An antibody Fv against a glutaredoxin domain-containing protein

The surface this binder covers is mostly loops, with lysines toward one side, acidic residues toward the other and a tryptophan from a neighbouring helix. It belongs to a glutaredoxin domain-containing protein from Verrucomicrobiota. Every structure here, and every verdict on whether binding rises, falls or holds, is computed rather than measured.

Target sequence: MHGLNRKIGDSPTTFIVALLHPFSLTSIVMNTPILYIKSGCPWCTEALSFFSANNVRLETREVRSNKAFMEQMVKHSNQTKTPTFVHGQFVVADFDIGEFKAALNQAPAVKAELGL

Starting Fv: VH: EVQLVESGAEVKKPGASVKVSCKASGYTFTSYYIHWVRQAPGQRLEWMGWIDAKKGDTKYSQKFQDRVTITRDTSASTAYMELSSLRSEDTAIYYCARPKKSSDDDDDDDFSGKMSYWGQGTLVTVSS VL: QSALTQPASVSGSPGQSITISCTGTSSDIGGYNYVSWFQQHPGKAPKLMLYDVSNRYSGVSSRFSGSKSGNTASLTISGLQAEDEADYYCSSGTSDYTVVFGGGTKLTVL

HC and LC mark the binder's heavy and light chains, each numbered sequentially; residues without either mark are the target's. At the start, CDR-H3 matches charge to charge: HC Lys100 pairs with Asp94 and Glu99, HC Lys101 with Asp94, HC Asp104 with Lys38, and HC Asp105 with Lys38 and Lys81. LC Tyr51, LC Asn55 and LC Tyr57 add hydrogen bonds along Gln79, Asp94 and Glu99. Each variant is built on the best design so far, the incumbent, and compared with it.

1. Does LC Tyr97 to Lys weaken or strengthen the association with the target? It is predicted to strengthen it, and this variant becomes the incumbent. Neither side chain at this CDR-L3 position keeps a steady hold on the target, and the hydrogen bonds from LC Tyr51 and LC Asn55 to Gln79 drop out. The contacts do not explain the gain.

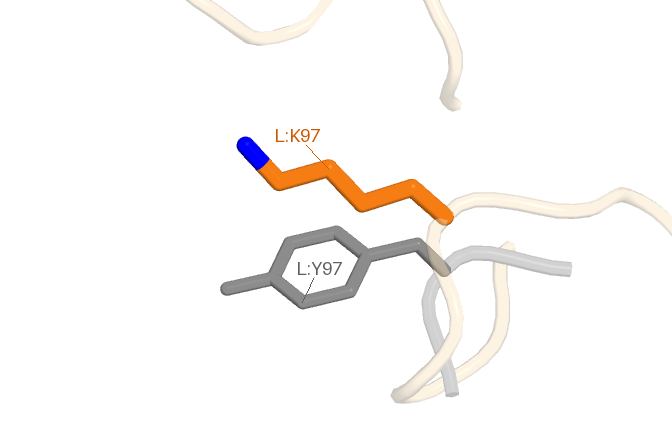
LC Tyr97 to Lys, with no target residue near enough to draw; close-ups show the old side chain in gray, the new in orange and target residues in blue. Each close-up shows one of several predicted models, with close polar atoms joined by dashes; the text counts only contacts that most of the models share.

2. Is binding impaired by HC Tyr32 to Leu, HC Ser102 to Leu and HC Asp104 to Gly together? Yes, severely in the prediction, and the incumbent stays. The variant cannot be placed reliably on the target. HC Tyr32 grazed Trp43 and HC Ser102 rested against it, while HC Asp104 formed a salt bridge with Lys38 and hydrogen-bonded to Thr82. Glycine has no side chain for that job and loosens a loop, making it a plausible culprit, but the three substitutions share the result.

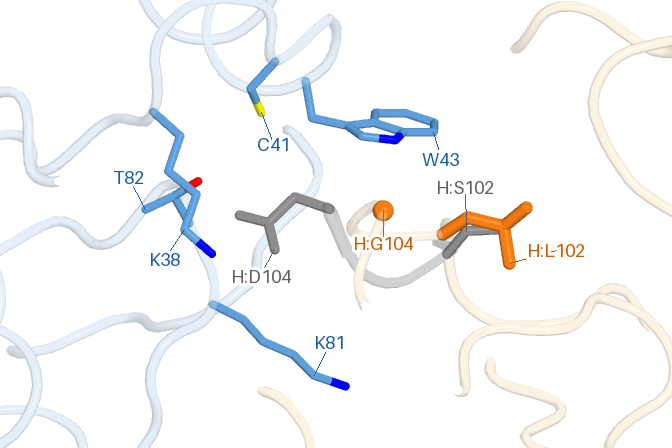
HC Asp104 to Gly and HC Ser102 to Leu, with target Lys38, Trp43 and Thr82.

3. What is your call on HC Ser31 to Asn: keep, cut or indifferent? Keep; modelled binding improves, and the asparagine goes forward. This CDR-H1 position has no lasting target contact before or after, and LC Ser58 lets go of Glu99. Any benefit is presumably indirect.

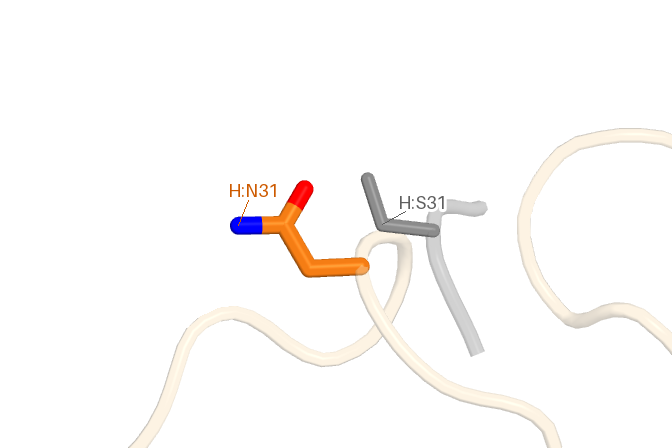
HC Ser31 to Asn, with no target residue close enough to show.

4. Does HC Tyr32 to Arg weaken or strengthen the association? Neither, by the prediction, so the incumbent stands. The tyrosine lies against Trp43 and hydrogen-bonds to Asp96. Arginine, whose flat guanidinium group suits an aromatic neighbour, keeps the Trp43 contact but makes no steady bond to Asp96. HC Lys100 also stops packing against Asp94.

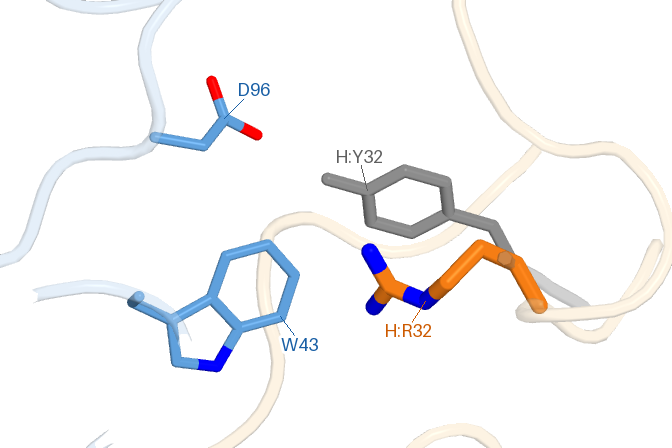
HC Tyr32 to Arg, beside target Trp43 and Asp96.

5. Is binding impaired by HC Asp104 to Tyr with LC Tyr57 to Trp? No, it is predicted to be preserved, and the incumbent remains. HC Tyr104 gives up the bonds to Lys38 and Thr82 and instead lies along Lys38, Gly40, Cys41 and Pro42. In CDR-L2, LC Trp57 presses against Glu99, which the tyrosine only brushed. Added packing may offset the lost polar bonds, though neither substitution is tested alone.

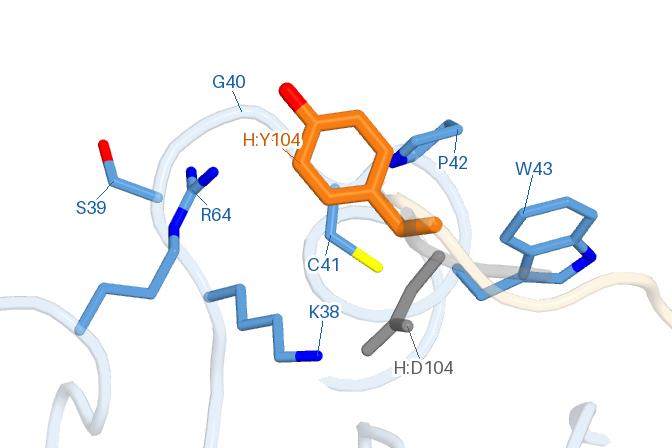
HC Asp104 to Tyr, with target Lys38, Gly40, Cys41 and Pro42.

6. Keep, cut or indifferent on HC Tyr32 to Arg, HC Ala53 to Val and HC Asp110 to Tyr? Keep; computed binding improves, and all three enter the incumbent. This time HC Arg32 both leans on Trp43 and forms a salt bridge with Asp96, replacing the tyrosine's hydrogen bond. HC position 53 in CDR-H2 and HC position 110 in CDR-H3 have no steady target contact either way. Since arginine alone made no difference, its companions may help position it or contribute separately.

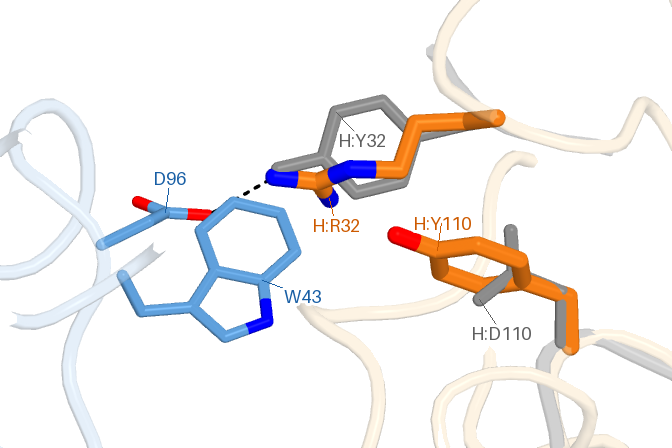
HC Tyr32 to Arg and HC Asp110 to Tyr, with target Trp43 and Asp96.

7. Does HC Asp105 to Lys weaken or strengthen the association? It is expected to weaken it greatly, and is discarded. The aspartate pairs with Lys38, whereas the lysine finds no partner. Putting a positive charge near Lys38 and Arg64 probably turns attraction into repulsion. The disturbance spreads: HC Arg32 loses its bridge to Asp96, and HC Ser102 and HC Ser103 lose hydrogen bonds to Trp43 and Lys81, respectively.

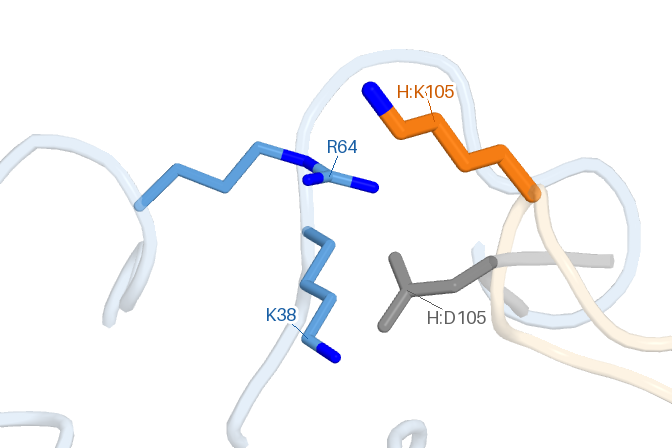
HC Asp105 to Lys, with target Lys38 and Arg64.

8. Is binding impaired by HC Ser103 to Tyr, LC Tyr51 to Trp and LC Tyr57 to Asn? Yes, predicted binding falls sharply, and none is kept. No trustworthy binding arrangement emerges. In the incumbent, HC Ser103 hydrogen-bonds to Lys81, the framework residue LC Tyr51 hydrogen-bonds to Asp94, and LC Tyr57 rests on Glu99. Larger rings may crowd the first two sites, and asparagine offers less surface at the third, but we cannot apportion the blame.

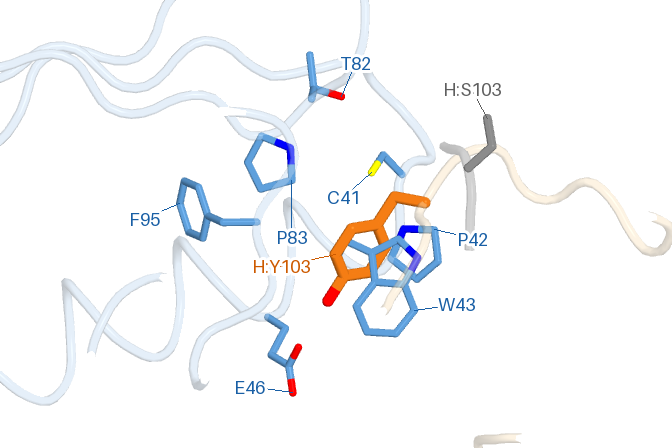
HC Ser103 to Tyr, laid onto the earlier design's pose, with target Pro42, Trp43, Thr82 and Phe95.

9. How would you call LC Asn55 to Gln with LC Tyr57 to His? Cut; modelled binding is far worse. These changes look conservative, yet the variant has no dependable position on the target. LC Asn55 nestled against Gln79 and hydrogen-bonded to it, so a longer amide might overshoot. Histidine offers Glu99 a smaller ring than tyrosine did. Either or both could be responsible.

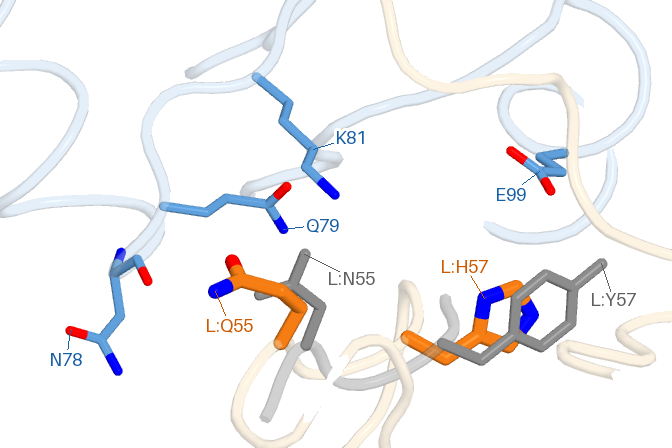
LC Asn55 to Gln and LC Tyr57 to His, with target Gln79 and Glu99.

10. Does LC Tyr51 to Leu weaken or strengthen the association? It weakens it drastically in the prediction, so the tyrosine stays. This single substitution is enough to leave the docking uncertain. Leucine lacks both the ring and the hydroxyl that reached Asp94, which suggests that this framework position needs polar reach as well as bulk.

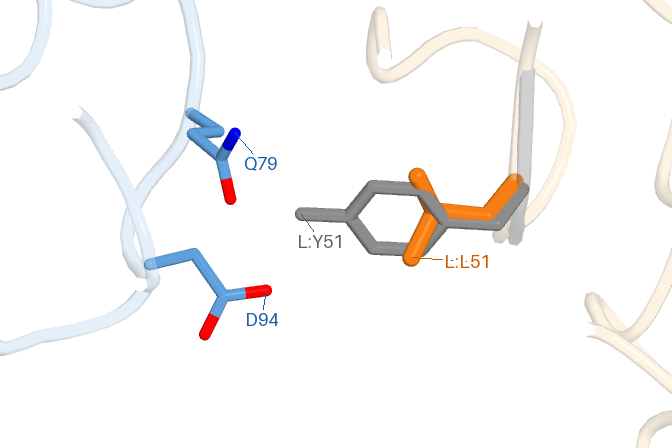
LC Tyr51 to Leu, laid onto the earlier design's pose, with target Gln79 and Asp94.

11. Is binding impaired by HC Arg32 to Gln, HC Lys101 to Ser and LC Tyr57 to Arg? Yes, it is predicted to be badly impaired, and the incumbent holds. The variant finds no convincing fit. HC Lys101 stretched across Trp43, Asp94, Phe95 and Asp96, pairing with Asp94 and hydrogen-bonding to the Thr82 backbone; serine has neither that length nor that charge. HC Gln32 cannot make the salt bridge to Asp96, and LC Arg57 replaces the ring on Glu99. Losing positive charge opposite the aspartates is a likely cause, though it is not isolated.

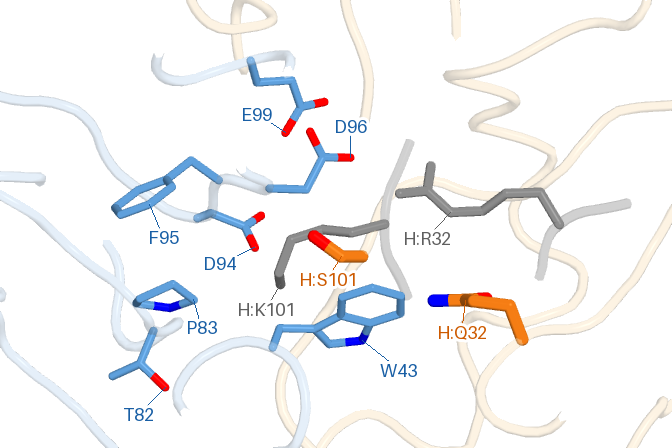
HC Lys101 to Ser and HC Arg32 to Gln, with target Trp43, Asp94, Phe95 and Asp96.

12. Keep, cut or indifferent on HC Asp104 to Glu with HC Tyr117 to Val? Keep; predicted binding improves, and the pair joins the incumbent. Glutamate preserves the salt bridge to Lys38, the hydrogen bonds to Thr82 and the packing against Cys41 and Lys81, although it comes near the like charge of Asp94. HC Val117 gives up the tyrosine's faint touch on Gly98 and Glu99, and LC Tyr57 gains a hydrogen bond to Glu99. That bond may help, but neither substitution can claim the gain alone.

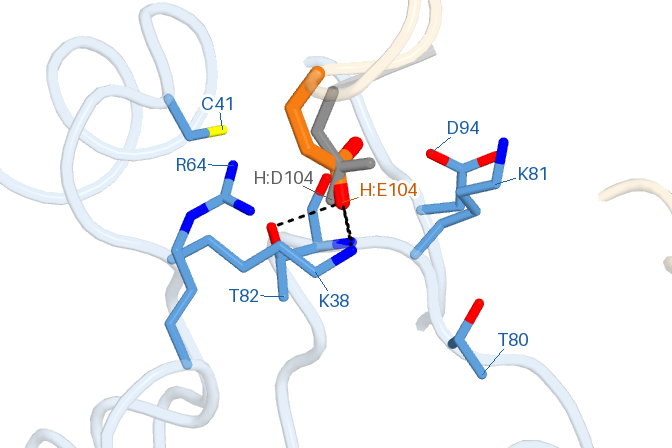
HC Asp104 to Glu, with target Lys38, Lys81, Thr82 and Asp94.

13. Do HC Arg32 to Met, HC Ser103 to Gly and LC Tyr57 to Phe weaken or strengthen the association? They are computed to weaken it greatly, and are dropped. HC Met32 holds neither Trp43 nor Asp96. LC Phe57 still lies against Glu99 but has no hydroxyl to bond with it. HC Gly103, like the serine, only skims the target, while HC Ser102 loses its hydrogen bond to Trp43. A new salt bridge from HC Asp106 to Lys81 apparently cannot compensate.

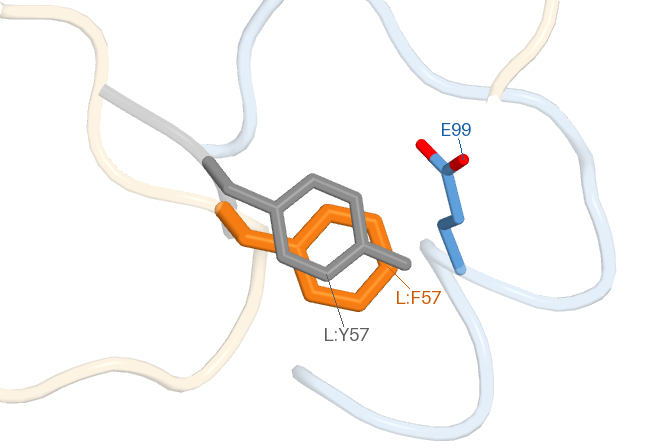
LC Tyr57 to Phe, beside target Glu99.

14. Is binding impaired by HC Glu104 to Leu with LC Asp52 to Gly? Yes, heavily according to the prediction, and the incumbent is unchanged. No reliable complex is modelled. HC Glu104 paired with Lys38 and bonded to Thr82, and LC Asp52 in CDR-L2 paired with Lys81. Removing both acids probably leaves this basic patch poorly matched. Since a variant with HC Tyr104 held level, lost charge at that position alone need not be the explanation.

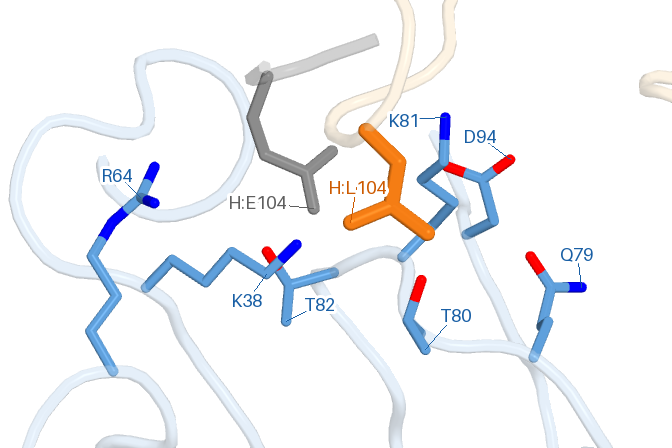
HC Glu104 to Leu, laid onto the earlier design's pose, with target Lys38, Lys81 and Thr82.

The best design is variant 12, predicted to bind far better than the start and modelled with a confident interface. It carries LC Lys97 and HC Asn31, HC Arg32, HC Val53, HC Glu104, HC Tyr110 and HC Val117.

Final Fv: VH: EVQLVESGAEVKKPGASVKVSCKASGYTFTNRYIHWVRQAPGQRLEWMGWIDVKKGDTKYSQKFQDRVTITRDTSASTAYMELSSLRSEDTAIYYCARPKKSSEDDDDDYFSGKMSVWGQGTLVTVSS VL: QSALTQPASVSGSPGQSITISCTGTSSDIGGYNYVSWFQQHPGKAPKLMLYDVSNRYSGVSSRFSGSKSGNTASLTISGLQAEDEADYYCSSGTSDKTVVFGGGTKLTVL

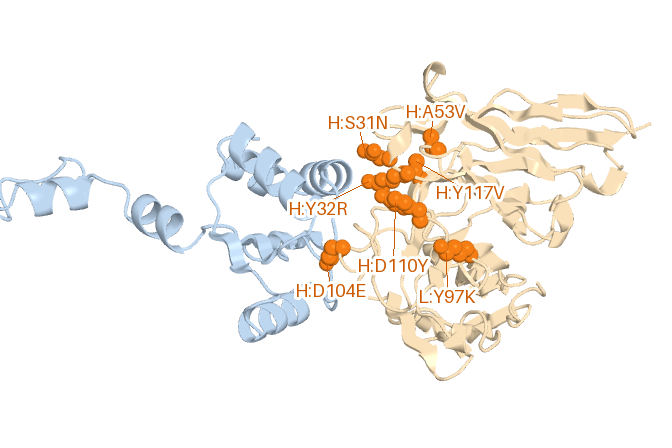
The final complex, target in pale blue and binder in pale orange, with side chains that differ from the start as orange spheres.

What does this target want? The predictions favor matching both of its charged patches. Long basic side chains at HC positions 32, 100 and 101 meet Asp94, Asp96 and Glu99, with HC Arg32 and HC Lys101 also covering Trp43 and the small, polar HC Ser102 hydrogen-bonding to it. Acids at HC positions 104 and 105 and LC position 52 meet Lys38, Arg64 and Lys81. On the light chain, the predictions favor LC Tyr51 for Asp94 and Gln79, LC Asn55 for Gln79, and a large aromatic able to donate a hydrogen bond at LC position 57 for Glu99.

The clearest things to avoid, each tested alone, are lysine at HC position 105 and leucine at LC position 51. Combinations that strip charges or shrink side chains across the interface also fare poorly. Positions without direct contacts are worth exploring, since every predicted gain includes a substitution at one.